The target is a cyclophilin TM1367-like domain-containing protein from Nitrospirota, possibly a single domain of it. The site spans several strands, a helical segment and neighbouring loops, and the binder is a nanobody.

Target sequence: MTAPAKRIRIIIGGVRLEAELRKTKTADEVYAALPVTAAISTWGEEFYFPISGVRDYRETATTQVKVGDIAFWGAGKVLAIFFGRTPMSVGIDPVPADRVNIIGTIIGDATKLRQVMDVATIQLEPV

Starting nanobody: QVQLVESGGGLVQPGRSLRLSCAASGYSSNFLYMAWYRQAPGKQRELVASILHNGWTDYADSVKGRFTISRDNGKNTVYLQMNSLKPEDTAVYYCNVDSNSYWGQGTQVTVSS

Predicted structure:
Amino acid sequence: MTAPAKRIRIIIGGVRLEAELRKTKTADEVYAALPVTAAISTWGEEFYFPISGVRDYRETATTQVKVGDIAFWGAGKVLAIFFGRTPMSVGIDPVPADRVNIIGTIIGDATKLRQVMDVATIQLEPV
Amino acid sequence: QVQLVESGGGLVQPGRSLRLSCAASGYSSNFLYMAWYRQAPGKQRELVASILHNGWTDYADSVKGRFTISRDNGKNTVYLQMNSLKPEDTAVYYCNVDSNSYWGQGTQVTVSS
């Protein structure tokens, strides 16, 4: 029996979502850095924003992500949240600009984030 | 496929300036990540500076305060303003975008009296 997966809350304007973190060292460091309030940047249907104090242990290094994934991109020192196609997408799935380390996944419908693409600030907090 | 064309290198005396340019073309109108790398003879290619689509920059410690990276998203072009050049800056300079594994020819910068 292992400890339960950690959960976080994502708040952007009127949208509140929860995500389950992976049981990885990088995800644990992300959790330990919470709460985070940051300015959001967009790149297609991807939000990205800074997070400090996180080391990328590279448990995954992949360009294969899906809608709802949350990933750490060490080169940019950012978290990314994928909720649809990015400028690199060929099909319907998101494609990140570089290999990313997936640290968690949104529970439920991440496409609700399309409603808040004009909102300037994201909050992440532990559940 | 991404095409990268570096320009602006040359031979200059220490303390002088150069401005490098790199035009990127290919799959996207806006790359998320654009960067300058350099490679001196016998050394591994190293990151010099990077800039994200939103304008955030990062620099190698050896160039902080002397080099400035910038980009023009409308032209898919990244620039490197190199001030106070030192002989240690001598290298072939390359740009790259996103996770692209394709590299151009680079542009030679030589800092020598």
């Amino acid at each position: 029996m292992t400890a339960p997966a950690k959960r976080i809350r994502i708040i952007i304007g009127g949208v509140r979502l929860e995500a389950e973190l992976r049981k990885t060292k990088t995800a644990d460091e992300v959790y330990a850095a919470l709460p985070v309030t940051a300015a959001i940047s967009t790149w297609g249907e991807e939000f990205y924003f800074p997070i400090s104090g996180v080391r990328d242990y590279r448990e995954t290094a992949t360009t294969q992500v899906k809608v709802g994934d949350i990933a750490f991109w060490g080169a940019g020192k950012v978290l990314a949240i994928f909720f649809g196609r990015t400028p690199m997408s060929v099909g319907i799935d998101p494609v990140p600009a570089d290999r990313v380390n997936i640290i968690g996944t949104i529970i439920g419908d991440a496409t609700k984030l399309r409603q808040v693409m004009d909102v300037a600030t994201i909050q992440l907090e532990p559940v | 496929q991404v095409q990268l064309v570096e320009s602006g290198g040359g031979l200059v005396q220490p303390g002088r300036s150069l401005r490098l340019s790199c035009a990127a073309s290919g799959y996207s109108s806006n790359f998320l990540y654009m960067a300058w790398y350099r490679q001196a003879p016998g050394k591994q290619r190293e990151l010099v500076a990077s800039i994200l689509h939103n304008g955030w920059t990062d620099y190698a410690d050896s160039v902080k305060g002397r080099f400035t990276i910038s980009r023009d998203n409308g032209k898919n072009t990244v620039y490197l303003q190199m001030n106070s050049l030192k002989p240690e800056d001598t290298a072939v300079y390359y740009c790259n975008v996103d996770s692209n594994s394709y590299w151009g020819q680079g542009t030679q910068v030589t800092v020598s009296s």

Residues are numbered sequentially along each chain, not by an antibody scheme. All structures and binding effects here are computed, and none has been checked by experiment.

At the start, the nanobody's CDR1 sets Leu32 against target Trp43, Tyr48 and Ala97. Binder Tyr33 and Leu52 meet target Trp73, while CDR2 residues Asn54 and Trp56 lie along the strands around target Tyr48. Each mutant is made from, and compared with, the best design so far: the incumbent.

## Mutant 1: S28N+F31D

S28N+F31D lowers predicted affinity, and the starting design stays. In CDR1, Ser28 has no lasting target contact and Phe31 only grazes target Trp43, yet the mutant cannot be placed reliably. These sparse contacts do not explain the loss.

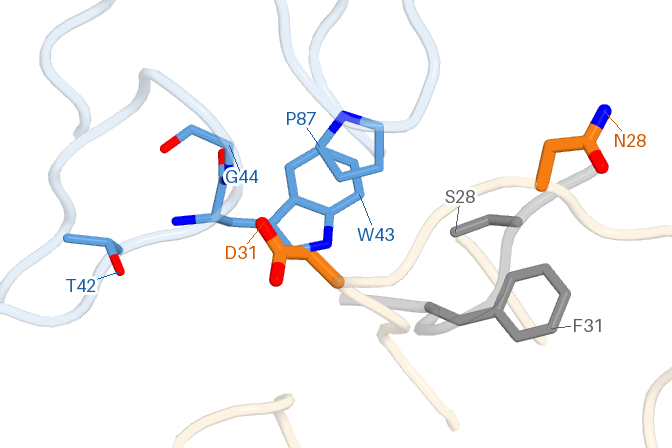
S28N+F31D overlaid on the incumbent's pose, with old side chains gray, new ones orange, and target Thr42, Trp43, Gly44 and Pro87 blue. These views use one predicted model apiece and draw its polar contacts as dashes; a bond that most other predictions lack is treated as absent in the text.

## Mutant 2: L32V

With L32V, the modelled interaction gets weaker, so the mutation is dropped. The binding mode becomes uncertain. Valine is shorter than leucine and probably cannot span target Trp43, Tyr48 and Ala97 in the same way.

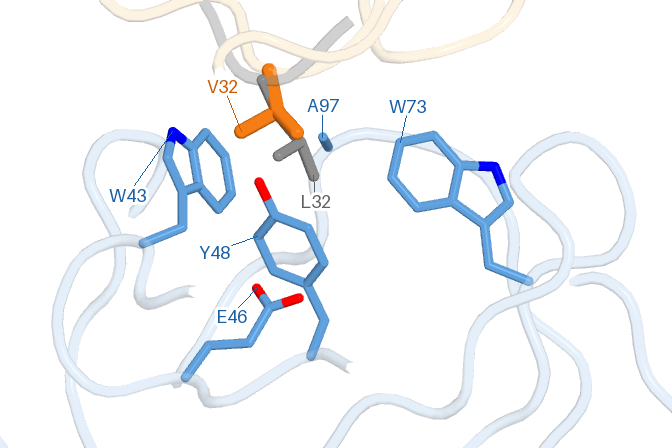
L32V among target Trp43, Tyr48, Trp73 and Ala97.

## Mutant 3: N30D+S101E

N30D+S101E is expected to enhance affinity and becomes the incumbent. In CDR1, Asp30 keeps the backbone hydrogen bond to target Trp43 and adds contact with Pro87. CDR3 position 101 has no steady partner before or after. Elsewhere, binder Tyr33 reaches target Ala75, and binder Asp58 forms a salt bridge with target Lys77. Neither mutation can be credited alone.

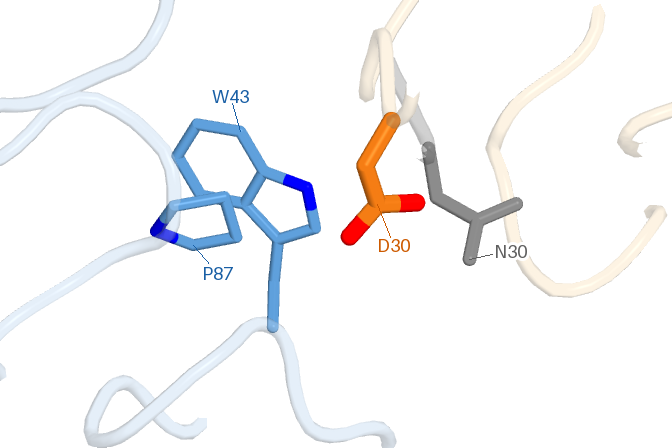
N30D beside target Trp43 and Pro87.

## Mutant 4: D58W

D58W sharply reduces predicted binding and is discarded. CDR2 loses the carboxylate that pairs with target Lys77, and no dependable complex emerges. A bulky, neutral indole probably suits this charged spot poorly.

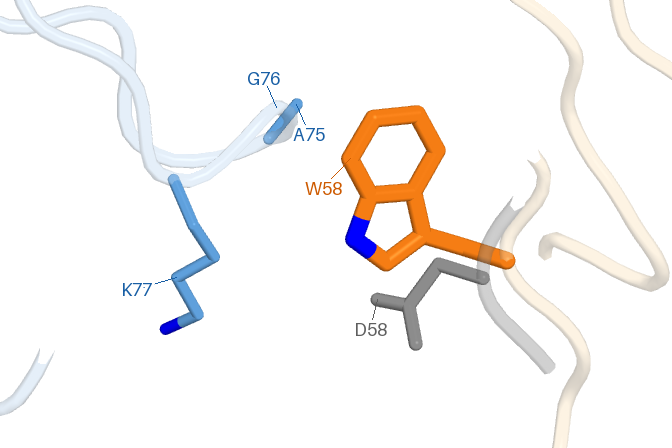
D58W near target Ala75, Gly76 and Lys77.

## Mutant 5: Y33F+L52F

For Y33F+L52F, predicted affinity is higher, and both mutations carry forward. Where binder Leu52 meets only target Trp73, Phe52 also reaches Tyr48, Gly76 and Val78, suggesting that the ring fills this nonpolar patch more fully. Binder Phe33 stays on target Trp73 and trades Ala75 for Gly76.

Other contacts shift too. Binder Trp56 gains target Ala39 and Ile40 but leaves Val78, binder Asn54 rearranges its hydrogen bonding to target Tyr48, and binder Ser99 parts from target Asp98.

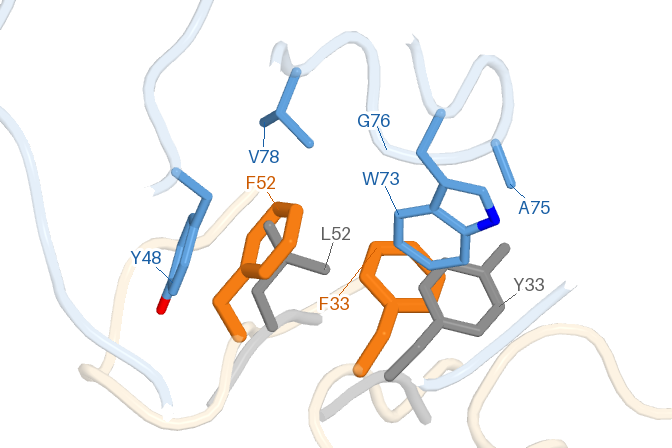
Y33F+L52F with target Tyr48, Trp73, Ala75, Gly76 and Val78.

## Mutant 6: F33Y

F33Y leaves predicted binding essentially unchanged, so the incumbent keeps Phe33. Tyrosine retains the contacts with target Trp73 and Gly76 and adds a hydrogen bond to the Ala75 backbone, which may only repay the cost of taking its hydroxyl out of water. This reversion points to L52F as the source of the preceding gain.

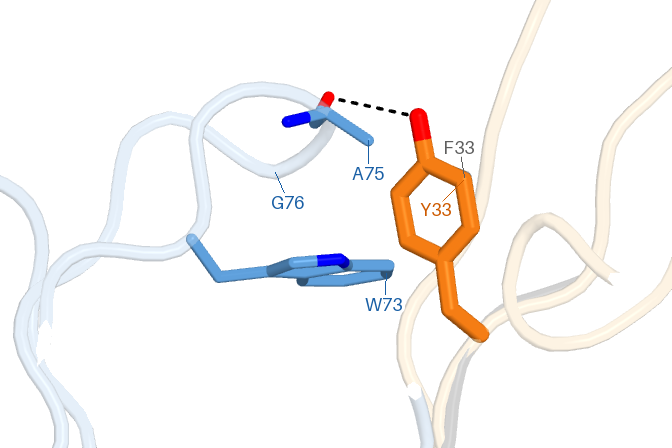
F33Y beside target Trp73, Ala75 and Gly76.

## Mutant 7: L32P+F52L

L32P+F52L makes the modelled interaction much weaker and is rejected. No convincing placement is found. Proline may distort CDR1 where it meets target Trp43 and Tyr48, while leucine at binder position 52 gives up the ring's broad contact.

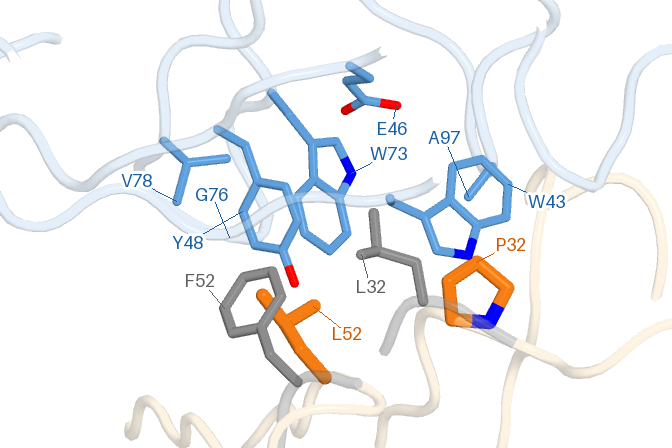
L32P+F52L with target Trp43, Tyr48, Trp73, Val78 and Ala97.

## Mutant 8: D30G+F52Y

After D30G+F52Y, predicted affinity is far lower, and the incumbent stands. The bound geometry is unresolved. Glycine could loosen CDR1 beside target Trp43 and Pro87, and the new hydroxyl could crowd the patch around target Val78, but the effects cannot be separated.

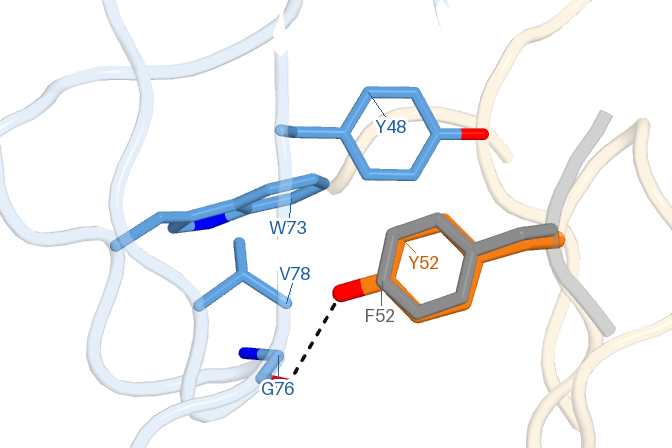
F52Y against target Tyr48, Trp73, Gly76 and Val78.

## Mutant 9: L32I+F52Y

L32I+F52Y is expected to reduce affinity greatly and is set aside. Both substitutions are chemically conservative, yet the nanobody no longer docks reliably. Isoleucine branches closer to the backbone and tyrosine adds a polar tip, so either might disturb a close fit around target Tyr48.

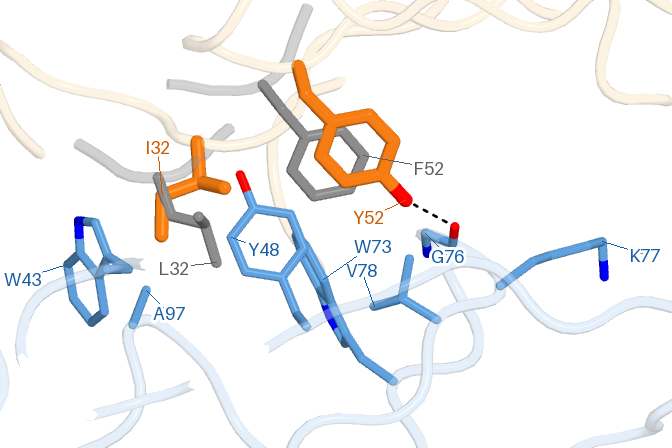
L32I+F52Y among target Trp43, Tyr48, Trp73, Val78 and Ala97.

## Mutant 10: F33W

F33W improves predicted binding and joins the incumbent. Binder Trp33 rests on target Trp73 but no longer touches Gly76. The larger ring may make a better aromatic contact, though the contacts alone do not account for the gain.

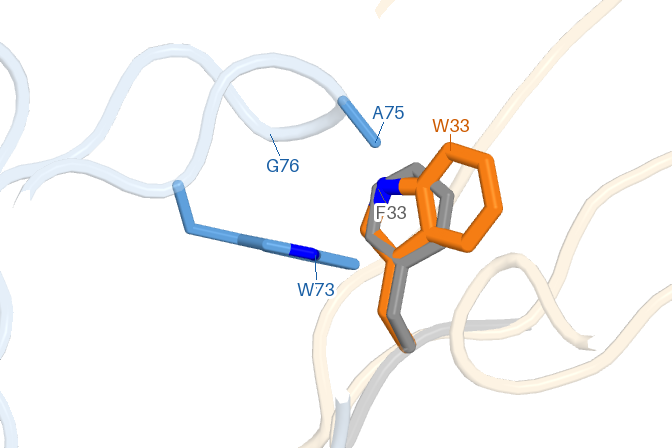
F33W next to target Trp73, Ala75 and Gly76.

## Mutant 11: W33M+W56M

With W33M+W56M, predicted affinity is lower, so both tryptophans stay. Binder Met33 still meets target Trp73, which binder Leu32 now also touches. Binder Trp56 covers target Ala39, Ile40, Ser41, Tyr48, Phe49 and Pro50, whereas Met56 reaches only Pro50. Losing that flat cover over the strands is a plausible cause, although W56M is not tested alone.

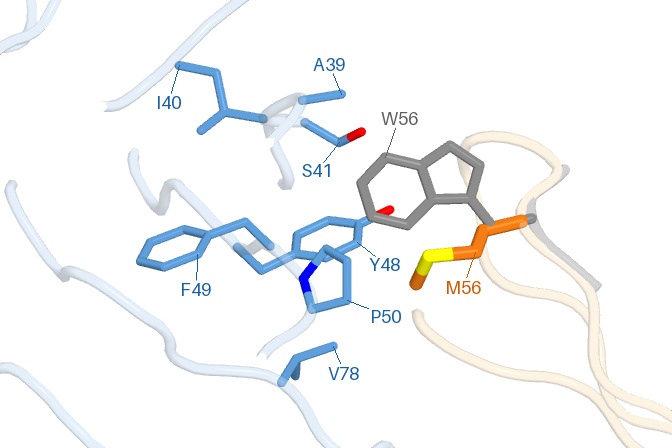
W56M over target Ala39, Ile40, Ser41, Tyr48, Phe49 and Pro50.

## Mutant 12: L32G+F52Y

L32G+F52Y greatly weakens the modelled interaction and is not kept. No trustworthy pose results. Glycine removes the side chain that lies against target Trp43, Tyr48 and Ala97. Binder Tyr52 again accompanies a large loss, but always alongside another mutation.

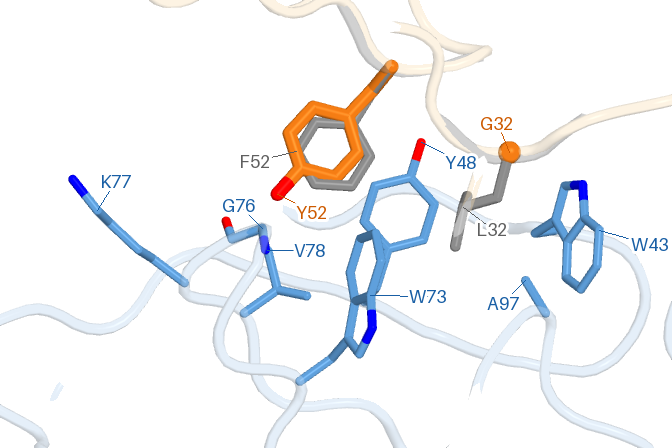
L32G+F52Y superimposed on the incumbent's pose, with target Trp43, Tyr48, Trp73 and Ala97.

## Mutant 13: F31L+F52Q

For F31L+F52Q, predicted binding is strongly reduced, and the incumbent holds. The mutant's position on the target is unclear. Binder Phe31 makes little contact, so polar glutamine facing target Tyr48, Trp73 and Val78 is the likelier cause, though Phe31 may help shape CDR1.

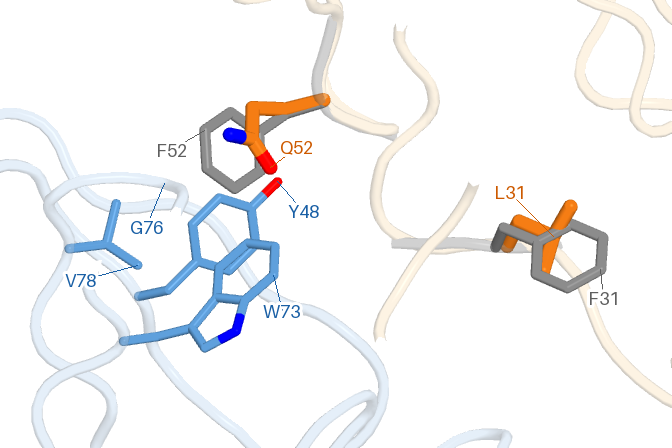
F31L+F52Q laid onto the incumbent's pose, with target Tyr48, Trp73, Gly76 and Val78.

## Mutant 14: F52L+W56F

F52L+W56F gives much lower predicted affinity and is dropped. Both CDR2 side chains stay hydrophobic but shrink, and the complex becomes poorly defined. Covering the surface around target Tyr48 appears to take size and shape as well as nonpolar character.

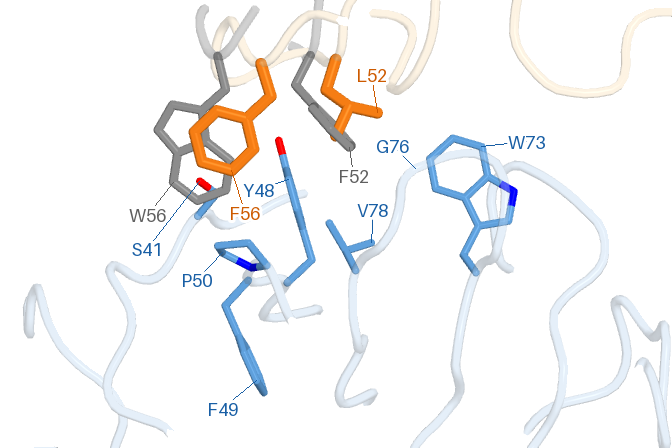
F52L+W56F with target Ser41, Tyr48, Phe49, Pro50, Trp73 and Val78.

## Mutant 15: Y27Q

With Y27Q, the modelled interaction gets stronger, and the mutation is kept. In CDR1, Gln27 lies against target Met88 as tyrosine does, while binder Asp30 loses its backbone hydrogen bond to target Trp43. These contacts offer no clear reason for the improvement.

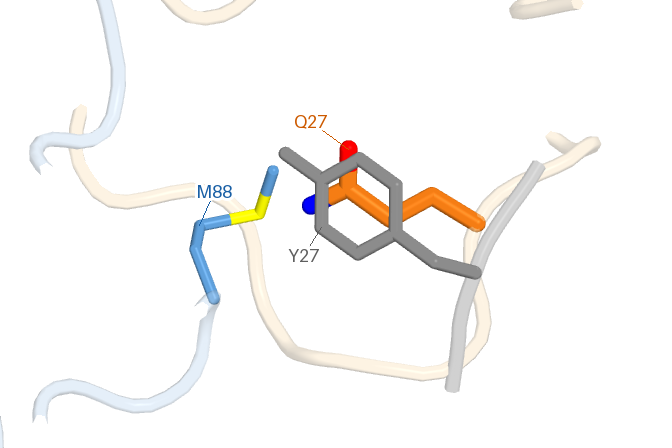
Y27Q beside target Met88.

## Mutant 16: F52N

F52N is expected to reduce affinity severely, leaving the incumbent in place. The mutant finds no well-defined binding mode. Small, polar asparagine presumably cannot replace a ring lodged among target Tyr48, Trp73, Gly76 and Val78, and here the loss belongs to binder position 52 alone.

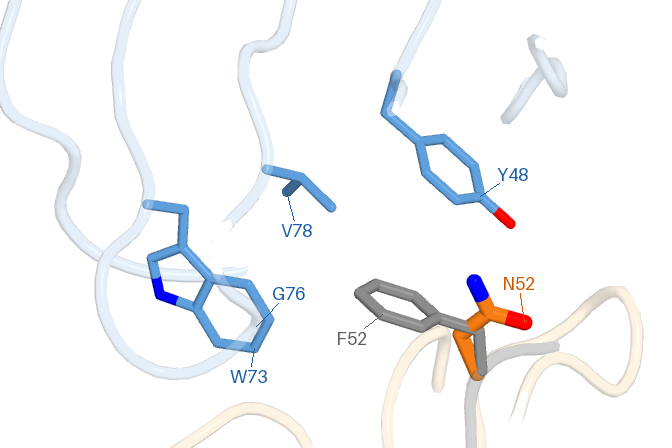
F52N overlaid on the incumbent's pose, with target Tyr48, Trp73, Gly76 and Val78.

## The final design

The best design is mutant 15, which carries Y27Q+N30D+Y33W+L52F+S101E. Its predicted affinity is far higher than the starting nanobody's, and its interface is modelled with confidence.

Final sequence: QVQLVESGGGLVQPGRSLRLSCAASGQSSDFLWMAWYRQAPGKQRELVASIFHNGWTDYADSVKGRFTISRDNGKNTVYLQMNSLKPEDTAVYYCNVDSNEYWGQGTQVTVSS

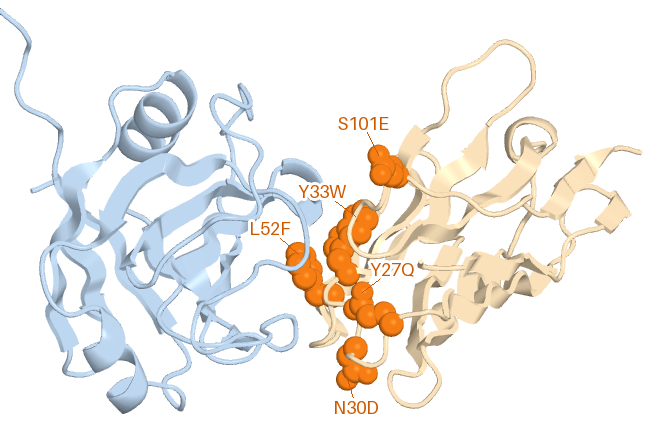
The final complex, with the target pale blue, the nanobody pale orange and side chains that differ from the start as orange spheres.

## What the target wants

The predictions favor a largely aromatic interface built from CDR1 and CDR2. Binder Phe52 fills the patch at target Tyr48, Trp73, Gly76 and Val78, and binder Leu32 spans target Trp43, Tyr48 and Ala97. Tryptophan does best among the residues tried at binder position 33, against target Trp73. Binder Trp56 covers the strands, beside the hydrogen bond from binder Asn54 to target Ser41.

At the edges, the models favor Gln27, Asp58 and the Asp30 and Glu101 pair on the binder. They argue against shortening its Leu32, making position 52 smaller or polar, and putting tryptophan at 58. Tyr52, smaller residues at 56 and replacements for Phe31 also look unfavorable, although that evidence comes only from double mutants.